The surface this nanobody covers is a patch of strands and adjoining loops on a DUF779 domain-containing protein from Curtobacterium, with aromatic and acidic side chains close together. Nothing here has been made or assayed: the structures are computed, and every effect on binding is a prediction.

Target sequence, possibly one domain of the protein: MKSIEALRMPRPGERAIVDALADVAQGESTNALRQQAATMLVAANCGCGCGSFNVSLTEPVPAAAAEEVPTLVSSEPAIEVLPVFSPSGRLASVEVTYFLDEARGVPAPGSLMLGPSG

Starting nanobody: QVQLVESGGGSVQAGGSLRLSCAASGSVSSIKAVGWFRQAPGKEREGVAALRVGNGNAYYANSVKGRFTVSLDNAKNTVYLQMNSLKPEDTALYYCAAIVGRYESSRFYRRWDYWGQGTQVTVSA

In silico complex, binder last:
Amino acid sequence: MKSIEALRMPRPGERAIVDALADVAQGESTNALRQQAATMLVAANCGCGCGSFNVSLTEPVPAAAAEEVPTLVSSEPAIEVLPVFSPSGRLASVEVTYFLDEARGVPAPGSLMLGPSG
Amino acid sequence: QVQLVESGGGSVQAGGSLRLSCAASGSVSSIKAVGWFRQAPGKEREGVAALRVGNGNAYYANSVKGRFTVSLDNAKNTVYLQMNSLKPEDTALYYCAAIVGRYESSRFYRRWDYWGQGTQVTVSA
């Protein structure tokens, strides 16, 4: 059974991080992810303090291709921001990992750079 | 569900090298990141190096940058830590750790979920 959590508007930091992912996306995924960011709601947050969140897209929006959206990273602190897409190209979650340091929530986009290709 | 076993620790003089291994078994396909942590006697455990599975992105603590290299052998499900230019302050119990499954329908997975038992590295002056 699916539990329907109360959906909420994204916090400014959550919106900003998805906008930053769109800024670095390639091809048609730049515009797609911007449109997804503009209409997204947040369905859940990680309780761990890392800043990760689940996304709900209830509006018709263009699909993004996961391979066109790179990760965002920082080396100090060591952070990775990973967009996770459904098979239909809809953003499902943003995963924030603090590898070597204590988690401090959603990082500021200005502190991040493109991750290496995988 | 995931077991991690470290090996390769030992004693070495300052300036020397060691290579640690961490063999993963169990539900290894669910591993999304691997890492190395260390704890010296009387100190807090600290992160040393980490690697995201898939894209190979590697991260290092400032104290080890340029000296240590983390790598992964996917065929053997084994992660390595190459430690060069070792210093006495690198003396510690070194642990391998793993992050598994980040996403499930409405829940997130915790960060470092699985840990090995540790392997001792001792660096003498």
């Amino acid at each position: 059974m699916k539990s329907i959590e109360a959906l909420r508007m994204p916090r400014p930091g959550e919106r900003a991080i998805v906008d930053a992912l769109a800024d670095v996306a390639q091809g048609e995924s730049t515009n797609a992810l911007r449109q997804q960011a503009a209409t997204m709601l947040v369905a859940a947050n990680c309780g761990c303090g890392c800043g990760s969140f689940n996304v709900s897209l209830t509006e018709p929006v263009p699909a993004a291709a996961a391979e066109e959206v790179p990760t965002l990273v920082s080396s100090e602190p060591a952070i990775e921001v990973l967009p996770v897409f459904s098979p239909s190209g809809r953003l499902a979650s943003v995963e924030v990992t603090y590898f070597l340091d204590e988690a401090r929530g959603v990082p500021a986009p200005g502190s991040l750079m493109l991750g290496p290709s995988g | 569900q995931v077991q991690l076993v470290e090996s390769g620790g030992g004693s070495v003089q300052a300036g020397g090298s060691l290579r640690l291994s961490c063999a993963a078994s169990g539900s290894v396909s669910s591993i999304k990141a691997v890492g190395w942590f260390r704890q010296a006697p009387g100190k807090e455990r600290e992160g040393v190096a980490a690697l995201r599975v898939g894209n190979g992105n590697a991260y290092y603590a400032n104290s080890v940058k340029g000296r240590f290299t983390v790598s992964l052998d996917n065929a053997k499900n084994t992660v390595y830590l190459q430690m060069n230019s070792l210093k006495p302050e690198d003396t510690a119990l070194y642990y391998c750790a793993a992050i598994v499954g980040r996403y499930e329908s409405s829940r997130f997975y915790r960060r470092w979920d699985y840990w090995g038992q540790g392997t001792q590295v001792t660096v003498s002056a």

Numbering is sequential along each chain, with no antibody scheme. At the outset, the binder's Ala50, Arg52, Tyr59 and Trp112 surround the target's Phe99, while binder Arg52 and Asn55 engage target Glu80. Each trial mutates the reference, the leading design at that point, and is judged against it.

## Trial 1: Tyr59

Mutating tyrosine 59 to asparagine, in CDR2, leaves the design behind in the prediction. The tyrosine rests against the target's Ala78 and Phe99, whereas the variant cannot be placed on the target with confidence. A small amide probably cannot replace a broad ring on this nonpolar surface.

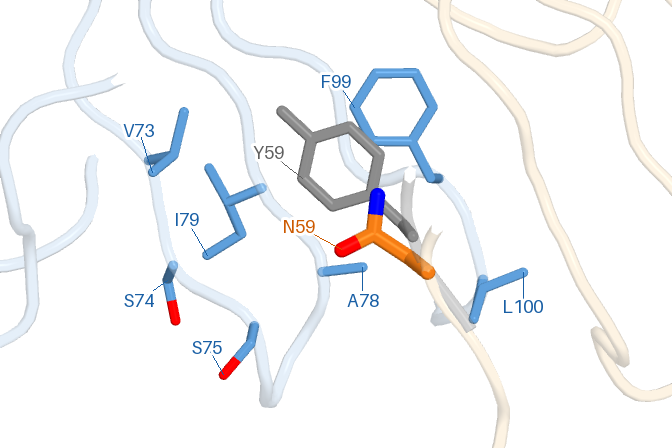
Tyrosine 59 (gray) to asparagine (orange), with target residues including Ala78, Phe99 and Leu100 in blue. Here and below, any dashes link polar atoms that lie close in one sampled model; a bond that most other predictions lack is treated as absent in the text.

## Trial 2: Asn55

With asparagine 55 changed to alanine, also in CDR2, the prediction comes out about level. The hydrogen bond to the target's Glu80 goes, and alanine only grazes target Pro116 and Gly118. The binder repositions, however, and its Tyr59 now bonds to Glu80, which may offset the loss. The reference stays.

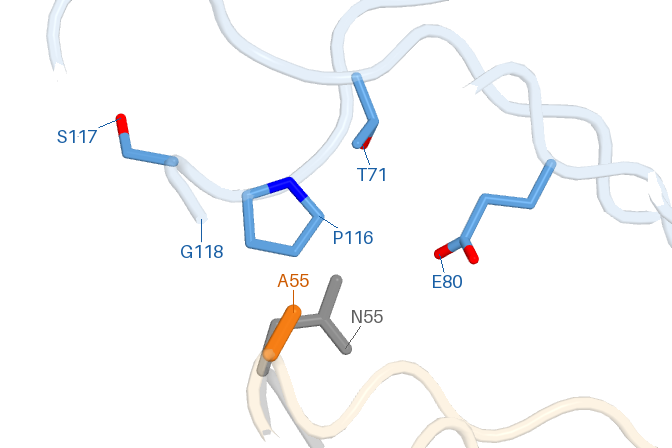
Asparagine 55 to alanine, shown with target Glu80, Pro116 and Gly118.

## Trial 3: Ser106

Serine 106 to glutamine, in CDR3, makes little difference to the prediction and is not kept. Serine skims the target's Ala44 and Asn54; glutamine finds no lasting partner. The binder settles differently, bringing its Asn55 against target Pro116, with no net benefit.

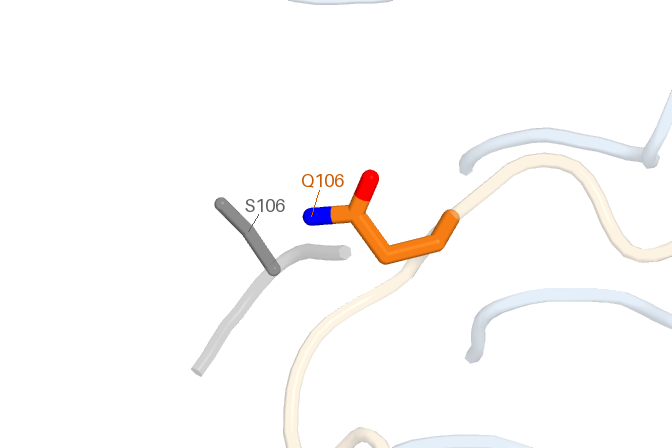
Serine 106 to glutamine, with the old binder overlaid on the new pose and no target residue near enough to draw.

## Trial 4: Phe108

The prediction is about even when phenylalanine 108 in CDR3 becomes proline, so the reference stands. The aromatic ring lies against the target's Asn54, and after the binder moves, proline meets target Ser52 instead. One modest contact appears to substitute for another.

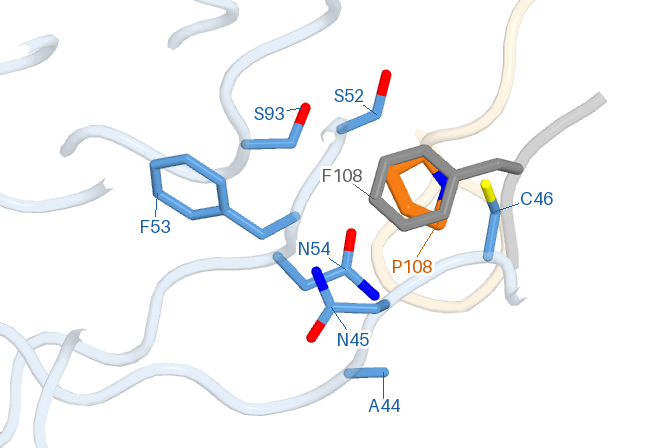
Phenylalanine 108 to proline, among target residues including Ala44, Ser52 and Asn54.

## Trial 5: Arg52

Changing arginine 52 to tryptophan in CDR2 comes out behind in the prediction. Arginine does two jobs, lying against the target's Glu80 and Phe99 and forming a salt bridge with the glutamate. With tryptophan, no reliable binding arrangement emerges. The likely trouble is that a rigid, neutral ring offers neither the charge nor the flexible reach.

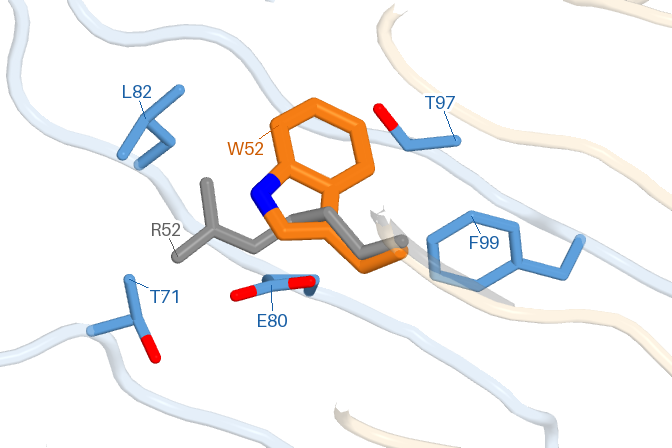
Arginine 52 to tryptophan, with target Glu80, Thr97 and Phe99 nearby.

## Trial 6: Tyr103

Tyrosine 103 to glutamate, in CDR3, comes out roughly tied in the prediction and is set aside. The ring's contact with the target's Ala92 disappears, and glutamate forms nothing durable in its place. That contact seems to contribute little in the starting design.

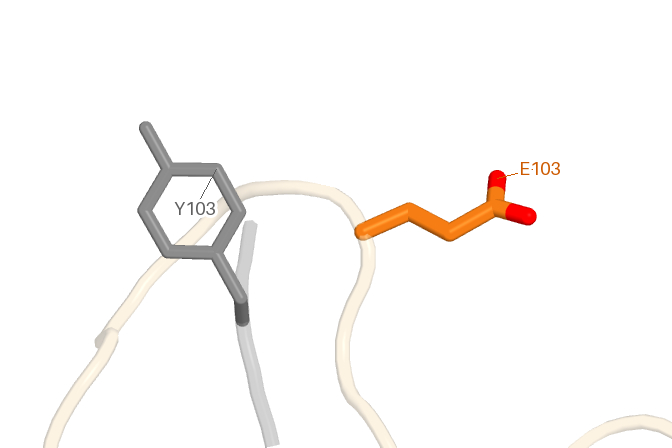
Tyrosine 103 to glutamate, with the old binder superposed on the new pose and no target residue within drawing range.

## Trial 7: Ala50

Replacing alanine 50 with serine in CDR2 leaves the prediction essentially unchanged. Serine keeps alanine's contact with the target's Phe99 and adds a hydrogen bond to its backbone. Meanwhile, binder Trp112 moves its own bond from the backbone of Phe99 to that of target Tyr98, and binder Tyr59 and Arg110 reach target Leu100 and Val96, respectively. The extra contacts bring no clear advantage, and alanine stays.

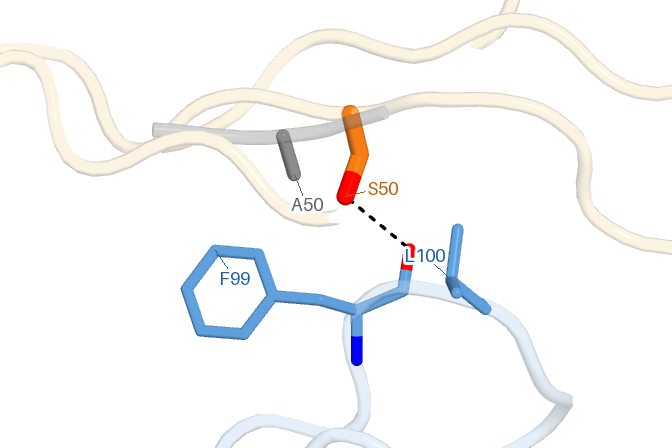
Alanine 50 to serine, beside target Phe99 and Leu100.

## Trial 8: Trp112

Tryptophan 112 to tyrosine, in CDR3, comes out far ahead in the prediction. Both residues lie against the target's Phe99 and hydrogen-bond to its backbone, so the contacts do not explain the gain. Perhaps a smaller side chain is easier to accommodate here. The Tyr112 design becomes the reference.

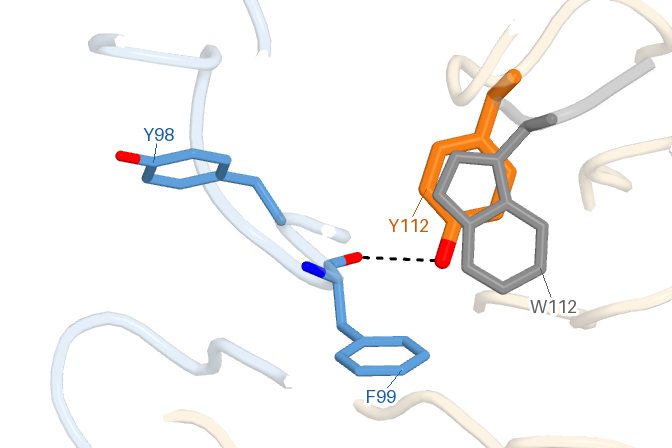
Tryptophan 112 to tyrosine, next to target Tyr98 and Phe99.

## Trial 9: Ser106

Serine 106 to leucine puts the design far behind in the prediction. In this reference, serine merely brushes the target's Asn54, yet the leucine variant has no trustworthy placement. Losing so light a contact hardly accounts for that. Since glutamine was tolerated in the starting design, size alone is also a doubtful explanation; a branched, nonpolar side chain may disturb the loop.

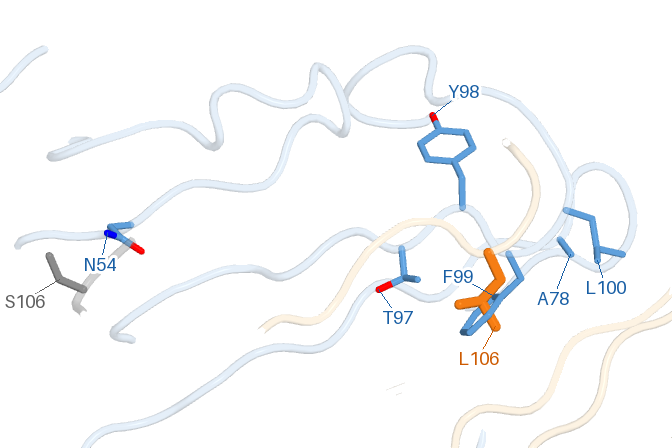
Serine 106 to leucine, with the variant overlaid on the earlier design's pose and target residues including Asn54, Tyr98 and Phe99.

## Trial 10: Ser105

Turning serine 105 in CDR3 into proline brings the design out ahead in the prediction. Serine has no persistent target contact, while proline's backbone hydrogen-bonds to the target's Asn54. Proline lacks an amide hydrogen, so the bond must use its carbonyl, which the constrained ring may help to orient. Binder Phe108 loses a contact with target Glu95, apparently an affordable cost. Pro105 joins Tyr112 in the reference.

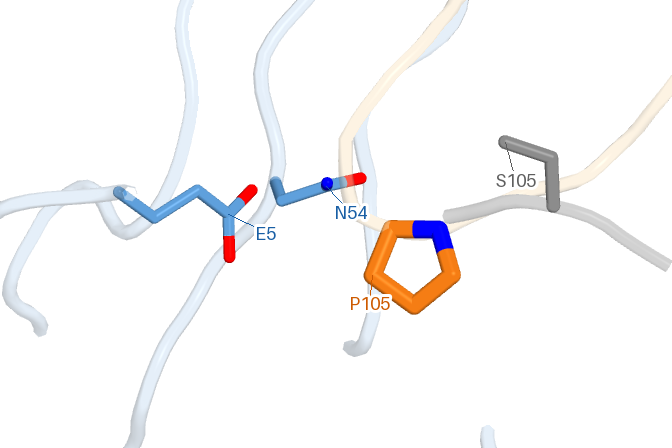
Serine 105 to proline, with the old binder overlaid on the new pose and target Glu5 and Asn54 drawn.

## Trial 11: Ser106

Serine 106 to leucine, now beside Pro105, again comes out far behind in the prediction. Where serine lightly touches the target's Lys2 and Asn54, leucine presses against Asn54, and the binder changes position. Binder Arg52 loses its hydrogen bond to the backbone of target Gly118, binder Asn55 leaves target Pro116, and binder Arg110 leaves target Glu95. The local gain seems to be paid for across the interface.

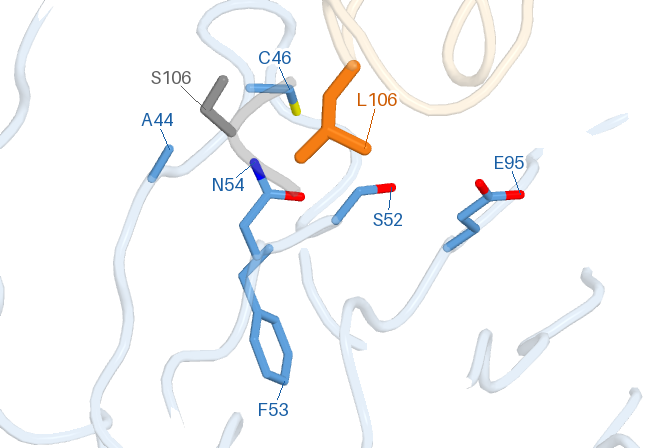
Serine 106 to leucine, with the old binder superposed on the new pose and target residues including Ser52, Asn54 and Glu95.

## Trial 12: Arg111

The design falls behind in the prediction when arginine 111 in CDR3 becomes valine. Valine sits more firmly against the target's Cys48 than arginine does, but binder Phe108 loses its contact with target Cys46. That loss, or the removal of a positive charge facing a partly acidic surface, may outweigh the closer fit.

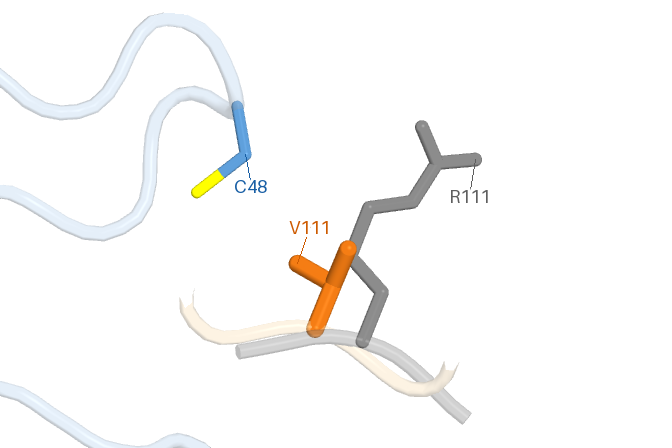
Arginine 111 to valine, shown with target Cys48.

## Trial 13: Pro105

Proline 105 to leucine comes out behind in the prediction. The backbone hydrogen bond to the target's Asn54 vanishes, and leucine, like the original serine, has no consistent partner. Together, the three residues suggest that proline helps by shaping the backbone, something added nonpolar bulk cannot reproduce.

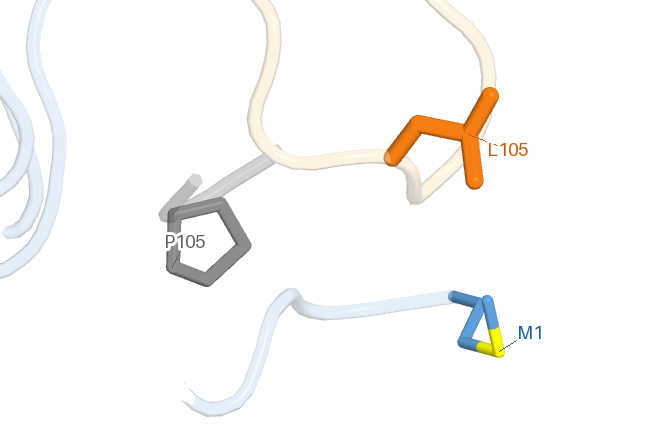
Proline 105 to leucine, with the old binder overlaid on the new pose and target Met1 drawn.

## Trial 14: Tyr112

With tyrosine 112 changed to isoleucine, the design comes out ahead in the prediction. Tyrosine's ring contact and backbone hydrogen bond with the target's Phe99 both go, and isoleucine makes no sustained target contact. Elsewhere, the binder's framework Phe37 meets target Leu100, and binder Tyr109 settles against target Ser52 and Glu95. Binder Arg110 gives up its contact and salt bridge with Glu95.

From tryptophan through tyrosine to isoleucine, each reduction in bulk has helped, which suggests that room for other residues matters more here than direct contact. Ile112 and Pro105 are carried forward as the reference.

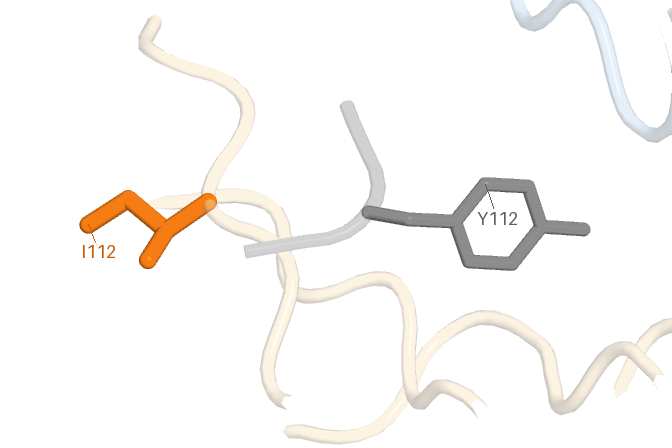
Tyrosine 112 to isoleucine, with the old binder superposed on the new pose and no target residue close enough to show.

## Trial 15: Asn55

Asparagine 55 to serine lands far behind in the prediction. Asparagine hydrogen-bonds to the target's Glu80 and rests against target Pro116; the shorter serine only skirts Glu80 and Gly118. Binder Asn57 and Tyr59 pick up bonds to Glu80, and binder Arg52 gains one to target Thr97 as binder Lys32 loses its own. Alanine was tolerated here in the starting design, so asparagine's value may depend on the surrounding interface, where it now also supplies the Pro116 contact.

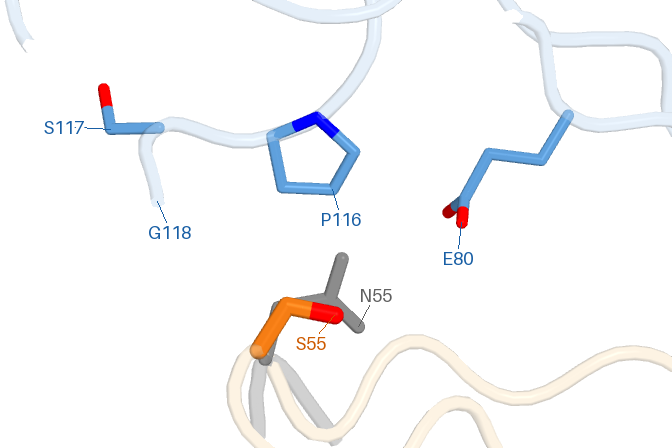
Asparagine 55 to serine, with target Glu80, Pro116, Ser117 and Gly118.

## Trial 16: Tyr109

Mutating tyrosine 109 in CDR3 to glutamate comes out far behind in the prediction. The ring covers the target's Ser52 and Glu95, whereas glutamate holds no stable contact, plausibly because it is smaller and repelled by Glu95. Binder Phe108 takes over at Ser52, but binder Lys32 loses its bond to target Thr97 and binder Asn55 parts from target Pro116.

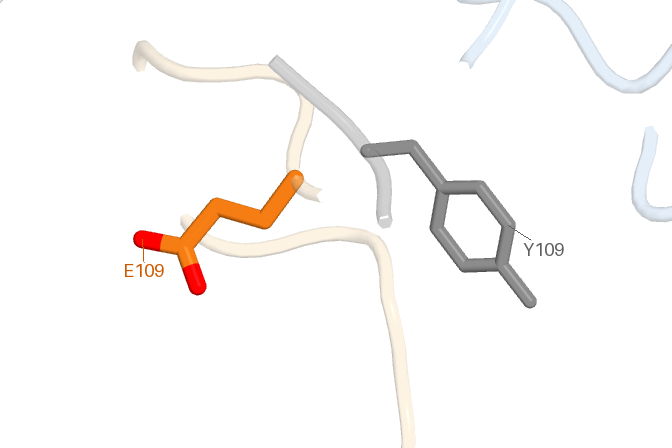
Tyrosine 109 to glutamate, with the old binder overlaid on the new pose and no target residue near enough to appear.

## Trial 17: Ser106

Serine 106 to valine drops the design far behind in the prediction. Serine has only a glancing contact with the target's Ser3, and valine has no regular partner, so the contacts explain little. Both branched, nonpolar replacements have fared badly while glutamine was neutral in the starting design, hinting that this part of the loop prefers a polar residue.

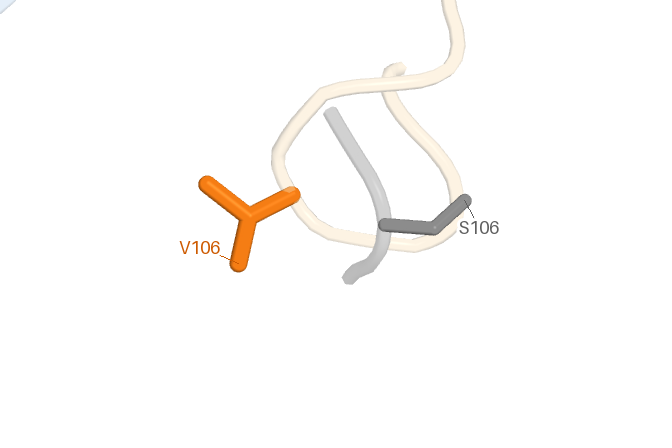
Serine 106 to valine, with the old binder superposed on the new pose and no target residue in drawing range.

## What the target wants

The best design overall comes from trial 14 and carries serine 105 to proline and tryptophan 112 to isoleucine. It comes out far ahead of the start in the prediction, with a confidently modelled interface.

Final nanobody: QVQLVESGGGSVQAGGSLRLSCAASGSVSSIKAVGWFRQAPGKEREGVAALRVGNGNAYYANSVKGRFTVSLDNAKNTVYLQMNSLKPEDTALYYCAAIVGRYEPSRFYRRIDYWGQGTQVTVSA

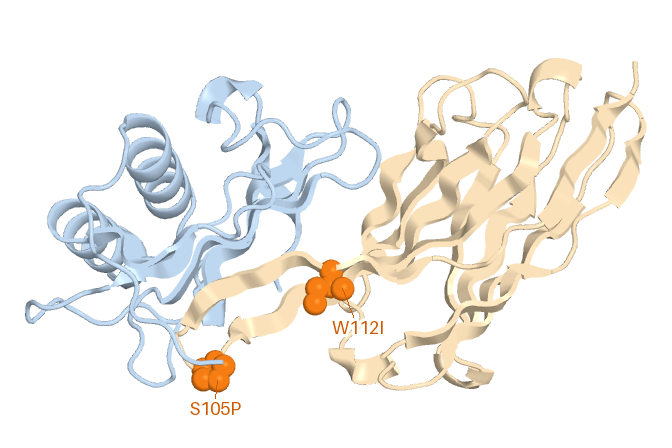
The whole final complex, with the target pale blue, the binder pale orange and the side chains that differ from the start as orange spheres.

The predictions favor a binder that encloses the target's Phe99, here with Ala33, Ala50, Arg52 and Tyr59, while Phe37 covers target Leu100. Binder position 59 appears to need a broad ring, and position 50 accepted either small residue in the starting design. Target Glu80 is best met by a long positive side chain at 52 and, in the final arrangement, asparagine at 55.

Target Glu95 anchors a second cluster, with a salt bridge from binder Lys32, a hydrogen bond from Tyr103 and the ring of Tyr109 against it; of these, only Tyr109 was varied in the final arrangement. Elsewhere in CDR3, the predictions favor proline at 105, serine at 106, isoleucine over an aromatic at 112, and arginine at 111, which ends up bonded to the backbone of target Tyr98.

They disfavor branched nonpolar residues at 106, a negative charge at 109, valine at 111, serine at 55, and giving up Arg52 or Tyr59. An added contact alone is a poor guide on this surface, where the predicted benefit seems to depend on how the rest of the binder settles.